The binder, a nanobody, covered a largely helical face of a glutaredoxin from an unclassified Caudoviricetes virus. This surface combined aromatic and aliphatic side chains with several charged ones, and was bordered by loops.

Target sequence: MCYTLRADALFFMFEIYSKTGCGYCDRLMEFMDSRGIEYTEKKLGEDFIVEEFVNTFGRGSTFPRVKHDGELIGGMRETVLFLKQNNYV

Starting nanobody: QVQLQESGGGLVQAGSSLRLACAATGSSVSDYDMGWYRQAPGKQRGMVAIIMFLGITFYADSVKGRFTISRDNAKNTVYLQMNSLKPEDTATYYCHAENERAYGLDGTEAEYWGQGTQVTVSS

In silico complex, binder last:
């Protein structure tokens, strides 16, 4: 059973770590919206700070960073490849 | 560094077609996500079309079904085929190149623009 009795639906969903002014972030979310793929957006300065981003993803990481069911997929290119390989597109 | 040069703009009547080309030098277009943006006087520059990794494309709603972006790696060139042109498509069209480094915490030179080519569509 992929569902639990709690609001843990985020475990079956994508989490997108974004920032304002990130064109890749905007395009990824638009792409996923158009395909009906659910995700949660976490935005820099609203949902996390720079230190948290660095601690989670490493210094030098770029936006977006994407997790699926709690596991890091990577950035834009890794996410697009993941979607194709797993038949979301 | 990549340098981008647009061509193919002009004055056409509504309903006509134009093909824009963006020739790149200094780097391969395959190292970038390539796009076309446009800006009409008094308006903000807006995305028209983008071609990304594995040939995945994005289009503004206003151009879907009429415009097609493509990439020819052998010619190091990106094209925008514009069909069924409307007066509202009148704008300066800019070629754009970027990669993920444009979106780091330490944003540095990772996006590039052409000088633009004018497209004017008369009714």
């Amino acid at each position: 059973m992929c569902y639990t009795l709690r609001a843990d639906a985020l475990f079956f969903m994508f989490e997108i770590y974004s920032k304002t002014g990130c064109g890749y972030c905007d395009r990824l979310m638009e792409f996923m919206d158009s395909r009906g793929i659910e995700y949660t957006e976490k935005k820099l300065g609203e949902d996390f700070i720079v230190e948290e981003f660095v601690n989670t993803f490493g210094r030098g990481s770029t936006f977006p960073r994407v997790k699926h069911d709690g596991e890091l997929i990577g950035g834009m290119r890794e996410t697009v490849l993941f979607l194709k390989q797993n038949n979301y597109v | 560094q990549v340098q981008l040069q647009e061509s193919g703009g002009g004055l056409v009547q509504a309903g006509s077609s134009l093909r824009l080309a963006c020739a790149a030098t200094g780097s391969s277009v395959s190292d970038y996500d390539m796009g076309w943006y446009r800006q009409a006087p008094g308006k903000q520059r807006g995305m028209v079309a983008i071609i990304m990794f594995l040939g995945i494309t994005f289009y503004a709603d206003s151009v879907k079904g009429r415009f097609t972006i493509s990439r020819d790696n052998a010619k190091n060139t990106v094209y925008l085929q514009m069909n069924s042109l409307k007066p509202e498509d009148t704008a300066t069209y800019y070629c754009h190149a970027e990669n993920e480094r444009a979106y780091g915490l330490d944003g540095t030179e990772a996006e590039y623009w052409g000088q633009g080519t004018q497209v004017t569509v008369s009714s």

All structures and outcomes here reflect how a predictive model saw the interface, and none was measured in a laboratory. Residues are numbered sequentially along each chain, not by an antibody scheme. Each candidate was made from, and compared with, the template, the best design up to that point.

## F53Y and E98L

In the starting binder, Phe53 of CDR2 rested on target Arg77, while Glu98 of CDR3 lay against target Tyr24 and formed a salt bridge with Arg27. With both substituted, predicted binding was weaker, and the candidate could not be placed reliably. Leucine cannot form that salt bridge, but either substitution could have been responsible.

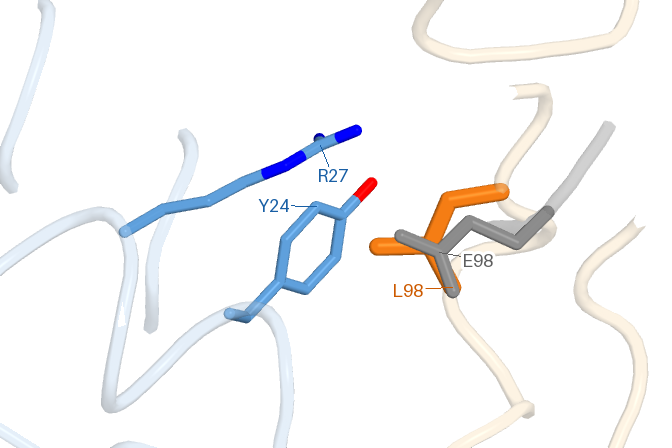
E98L beside target Tyr24 and Arg27, with the old side chain in gray, the new in orange and target residues in blue. The close-ups each come from a single predicted structure, whose polar contacts are dashed; the discussion ignores those that don't recur across predictions.

## M34I

Binder Met34, in CDR1, had no consistent contact with the target. Replacing it left predicted affinity essentially unchanged, and the substitution was not kept. Isoleucine also stayed out of the interface, and small contact gains elsewhere brought no evident benefit.

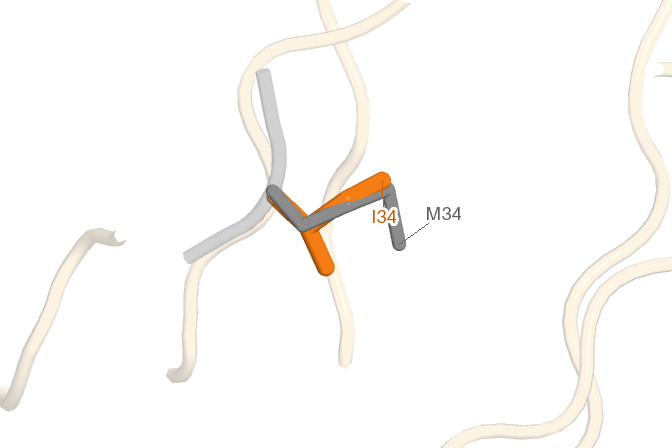
M34I, with no target residue near enough to draw.

## N99W and Y103W

In CDR3, Asn99 grazed target Tyr24, while Tyr103 lay against target Cys22, Gly23, Tyr24 and Phe63, sharing a backbone hydrogen bond with the last. The double tryptophan candidate was a poorer predicted binder. Its placement was uncertain; crowding by either large ring is a plausible cause.

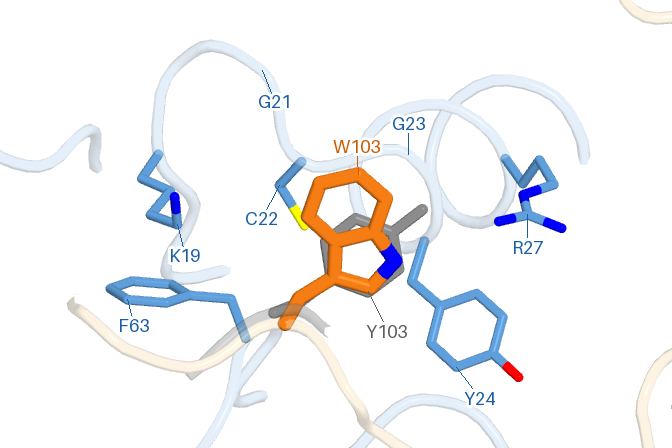
Y103W among target Cys22, Gly23, Tyr24 and Phe63.

## Y103I

Tyr103, with the same target contacts, was next replaced alone. This was computed to be unfavorable, and no dependable pose emerged. Isoleucine branches close to the backbone and lacks a polar tip, so it may have fitted this partly polar site badly.

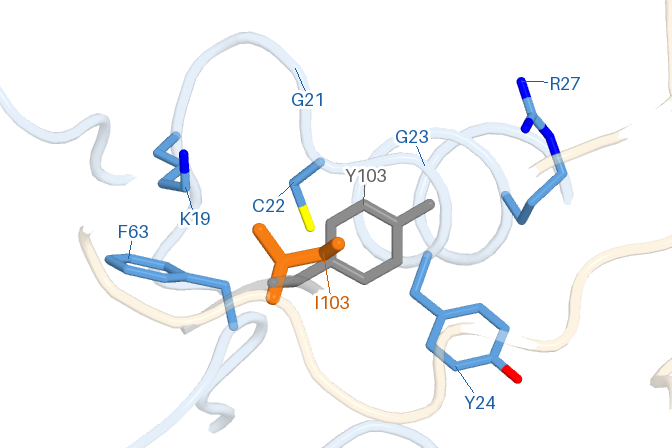
Y103I near target Cys22, Tyr24 and Phe63.

## I50F and F58S

Both CDR2 residues, Ile50 and Phe58, leaned on target Arg27, and Phe58 also met target Phe31. Predicted affinity fell, and the binding geometry became uncertain. Added bulk at position 50 or lost packing at 58 could explain this.

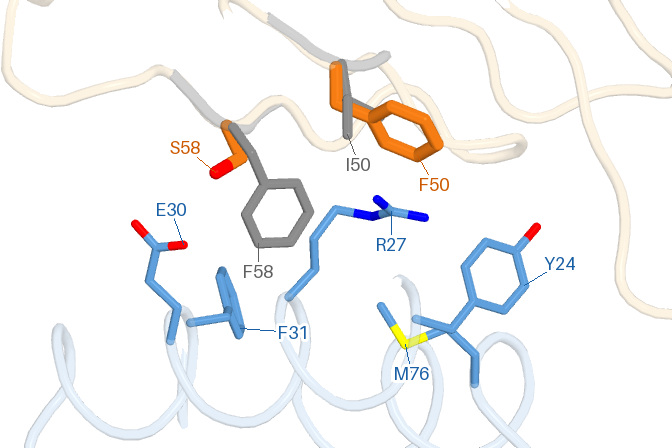
I50F and F58S laid onto the earlier pose, near target Arg27 and Phe31.

## F53Y and R101K

Here the substitution of Phe53, which touched target Arg77, was paired with that of CDR3 Arg101, which brushed target Thr62. The candidate was inferior by the score. Both new residues kept those contacts, and binder Tyr103 gained a hydrogen bond to the target Gly23 backbone, so the contacts did not explain the decline.

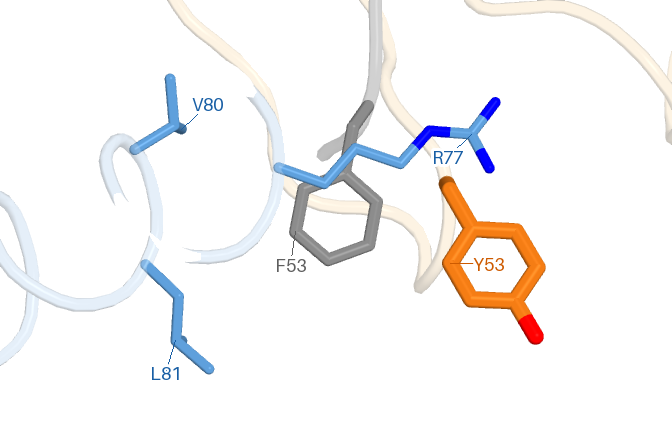
F53Y beside target Arg77, Val80 and Leu81.

## F53Y

The ring against target Arg77 was then changed on its own. Predicted binding was again weaker, this time without a trustworthy pose. All three candidates carrying Tyr53 had fared worse, suggesting that a hydroxyl was poorly accommodated near the nonpolar target residues Val80 and Leu81.

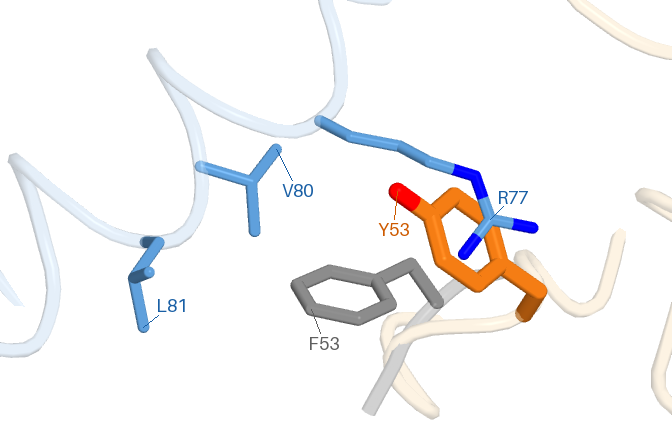
F53Y laid onto the earlier pose, near target Arg77, Val80 and Leu81.

## I56L and A102S

Ile56 in CDR2 sat on target Val80, whereas Ala102 in CDR3 had no lasting contact. Predicted affinity rose, and this candidate became the template. Leu56 reached target Lys84, binder Met52 took up Val80, and binder Tyr37 hydrogen-bonded to target Arg27. Ser102 remained out of contact. Leucine's shape may have let CDR2 settle better on the helix, although neither substitution was tested alone.

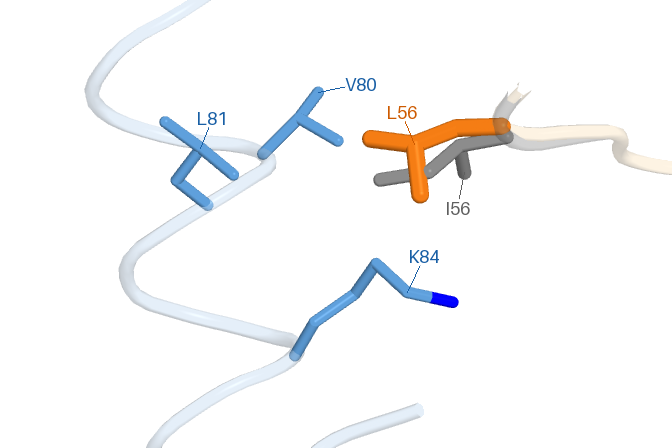
I56L near target Val80, Leu81 and Lys84, with the old binder laid onto the new pose.

## G107P

Gly107 of CDR3 only skimmed target Lys19. With proline there, the candidate was comparable by the score and was not adopted. Pro107 made no regular contact, so this peripheral position apparently tolerated a stiffer backbone without profiting from it.

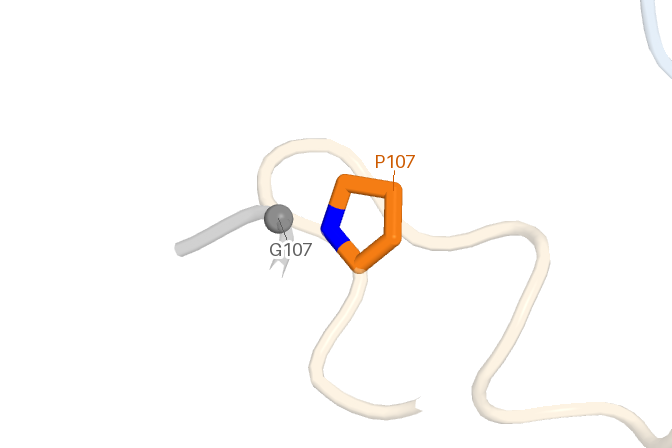
G107P, with the old binder laid onto the new pose and no target residue close enough to draw.

## G104W

Gly104 of CDR3 lay lightly against target Lys19, Thr62 and Phe63. Tryptophan there was computed to be unfavorable. It packed against Thr62, but perhaps at the cost of a loop conformation that glycine adopts more easily.

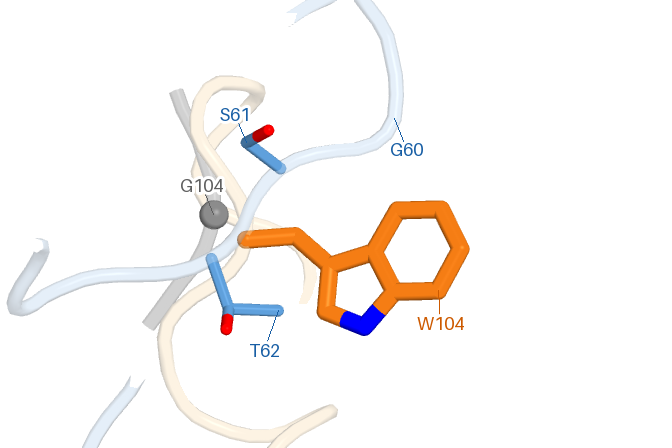
G104W beside target Gly60, Ser61 and Thr62.

## F58Q

In the current template, binder Phe58 touched target Val80. Glutamine made little difference to predicted binding and was not retained. Gln58 met target Phe31, and the CDR1 backbone gained hydrogen bonds to target Arg77, while binder Asp33 lost its salt bridge to that arginine. These changes may have offset each other.

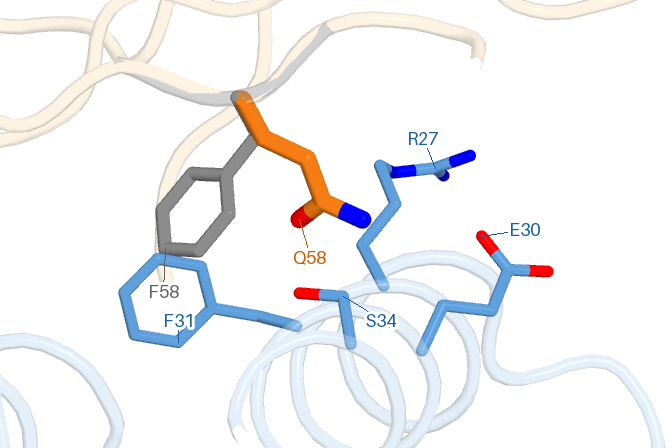
F58Q near target Arg27, Glu30 and Phe31, with the old binder laid onto the new pose.

## E100G

Glu100 in CDR3 made only glancing contact with target Tyr24 and Thr62. Predicted affinity fell sharply with glycine, and the pose was no longer reliable. Such light contacts hardly account for the loss; glycine may instead have made the loop too flexible.

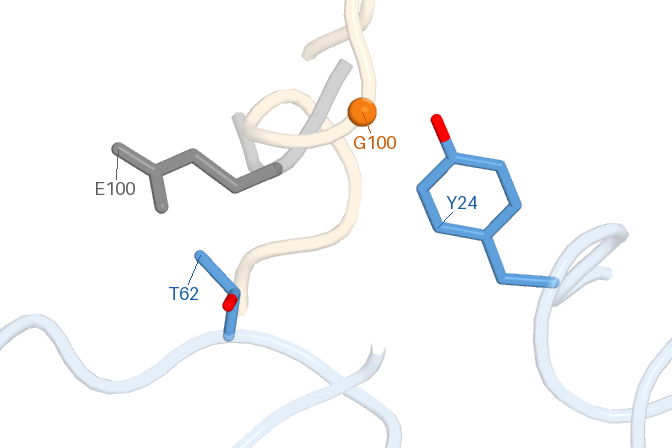
E100G near target Tyr24 and Thr62.

## D33E and E98Y

Asp33 of CDR1 hydrogen-bonded to target Tyr24 and paired with Arg77, while binder Glu98 touched Tyr24 and paired with target Arg27. The candidate was a far poorer predicted binder, with no convincing placement. Lengthening one acid and replacing the other with a ring may have disrupted the arrangement around Tyr24, but their effects could not be separated.

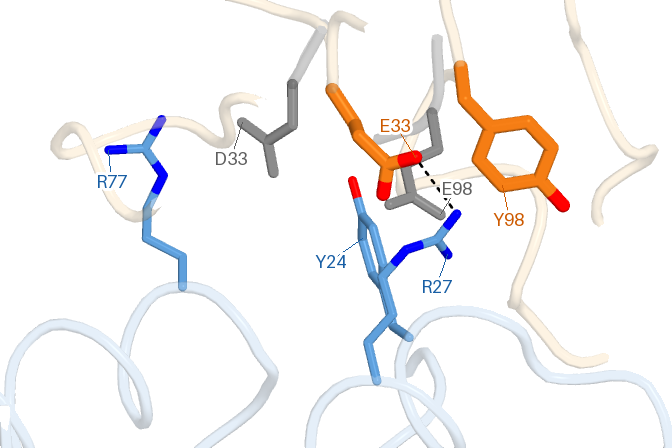
D33E and E98Y around target Tyr24, Arg27 and Arg77.

## Y103Q

Binder Tyr103 still touched target Cys22, Gly23, Tyr24 and Phe63, with hydrogen bonds to Arg27 and the Phe63 backbone. With glutamine, predicted binding was stronger, and the candidate became the template. Gln103 preserved the backbone bond and most of the packing, and hydrogen-bonded to target Lys19. A slender, polar-tipped side chain seemed to suit this site better than a ring or isoleucine.

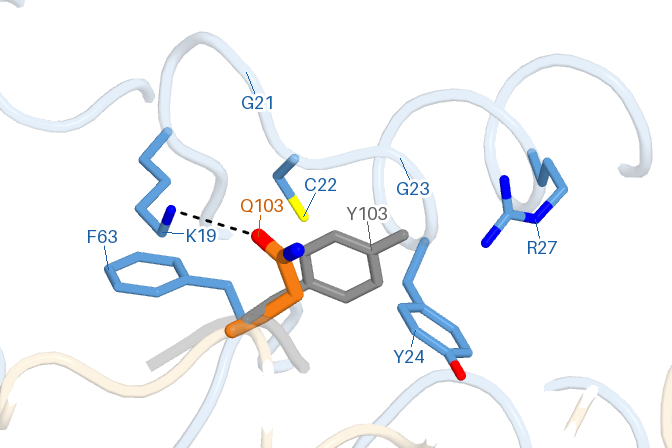
Y103Q among target Lys19, Cys22, Tyr24 and Phe63.

## E98S

Binder Glu98 now packed against target Tyr24, bonded to it through its own backbone, and kept its salt bridge with Arg27. Serine was computed to be roughly neutral and was not carried forward. Ser98 retained the backbone bond and added another hydrogen bond to Tyr24, while binder Glu100 gained packing on target Gly75 and Met76. These gains may have compensated for the salt bridge, which was apparently dispensable here.

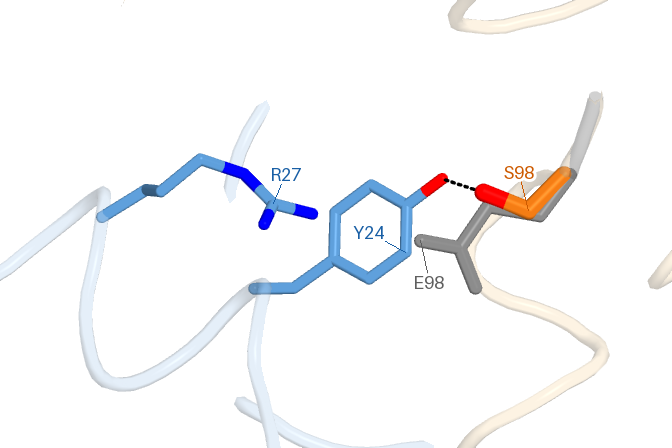
E98S beside target Tyr24 and Arg27.

## N99T

Asn99 of CDR3 lay at the edge of contact with target Tyr24. The threonine candidate was superior by the score and became the template. The Thr99 backbone hydrogen-bonded to Tyr24, and binder Met52 gained contact with target Arg27. Threonine's branched side chain may have helped hold the backbone in a suitable orientation.

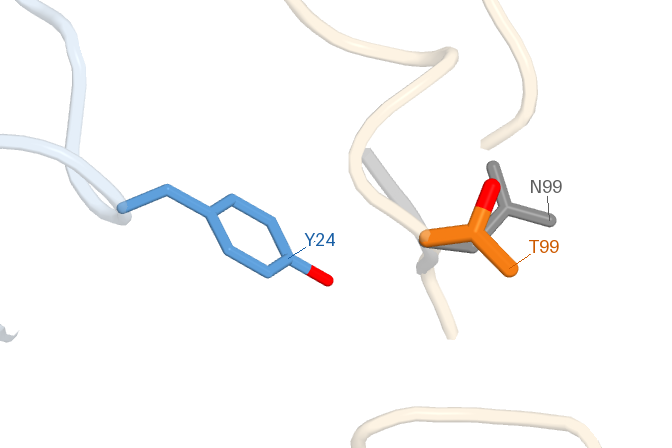
N99T beside target Tyr24.

## Q103Y

This substitution restored tyrosine where binder Gln103 bonded to target Lys19 and the Phe63 backbone and packed against Cys22 and Phe63. Predicted affinity fell. Tyr103 regained its contacts with target Gly23, Tyr24 and Arg27, but the side-chain bond to Lys19 disappeared, as did the backbone bond from binder Glu98 to Tyr24. Touching more residues apparently mattered less than preserving these bonds.

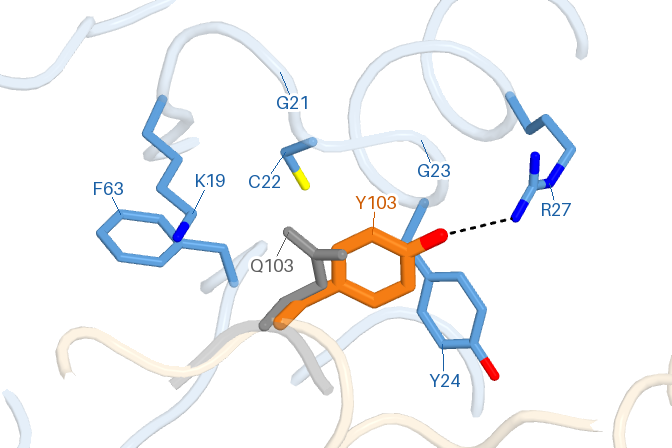
Q103Y among target Lys19, Cys22, Tyr24, Arg27 and Phe63.

## M52F

Met52 of CDR2 nestled among target Tyr24, Arg27 and Met76. Phenylalanine made predicted binding much weaker. It touched the same residues, but hydrogen bonds from binder Glu98 to Tyr24 and from binder Gln103 to target Lys19 were lost. The rigid ring probably shifted an interface to which flexible methionine could adapt.

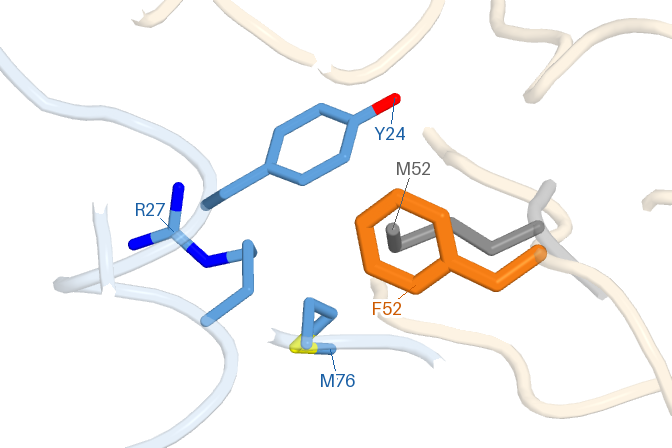
M52F among target Tyr24, Arg27 and Met76.

## The resulting design

The best design carried I56L, N99T, A102S and Y103Q. It was a far better predicted binder than the starting nanobody, and its interface was modelled with confidence.

Final sequence: QVQLQESGGGLVQAGSSLRLACAATGSSVSDYDMGWYRQAPGKQRGMVAIIMFLGLTFYADSVKGRFTISRDNAKNTVYLQMNSLKPEDTATYYCHAETERSQGLDGTEAEYWGQGTQVTVSS

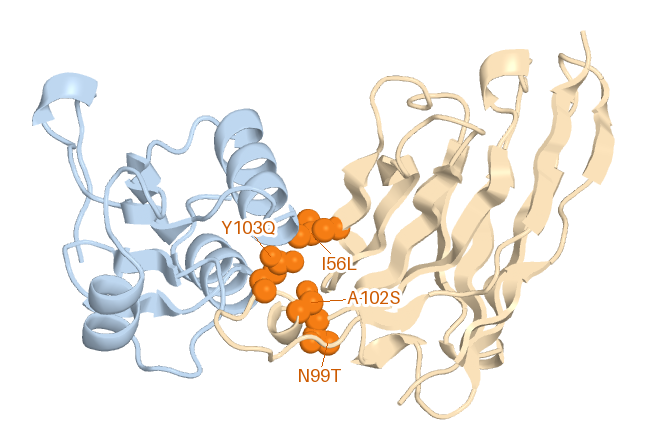
The final complex, with the target in pale blue, the binder in pale orange and substituted side chains as orange spheres.

The predictions favored a binder that surrounded target Tyr24 with hydrogen bonds, from Asp33 and the backbones of residues 98 and 99, with threonine preferred at 99. Position 98 accepted glutamate or serine. Position 103 favored glutamine, which reached target Lys19 while keeping the backbone bond to Phe63. Nearby, binder Leu105 covered target Val50, Phe53 and Phe63, though it was never varied.

On the helices, the predictions favored nonpolar CDR2 side chains: flexible Met52 among target Tyr24, Arg27 and Met76, Phe53 against target Met76, Arg77 and Val80, and Leu56, introduced together with Ser102, against target Phe31 and Val80. Position 58 also tolerated glutamine. The changes to avoid were a ring at 52, a hydroxyl on the ring at 53, glycine at 100, isoleucine or a return to tyrosine at 103, and tryptophan at 104.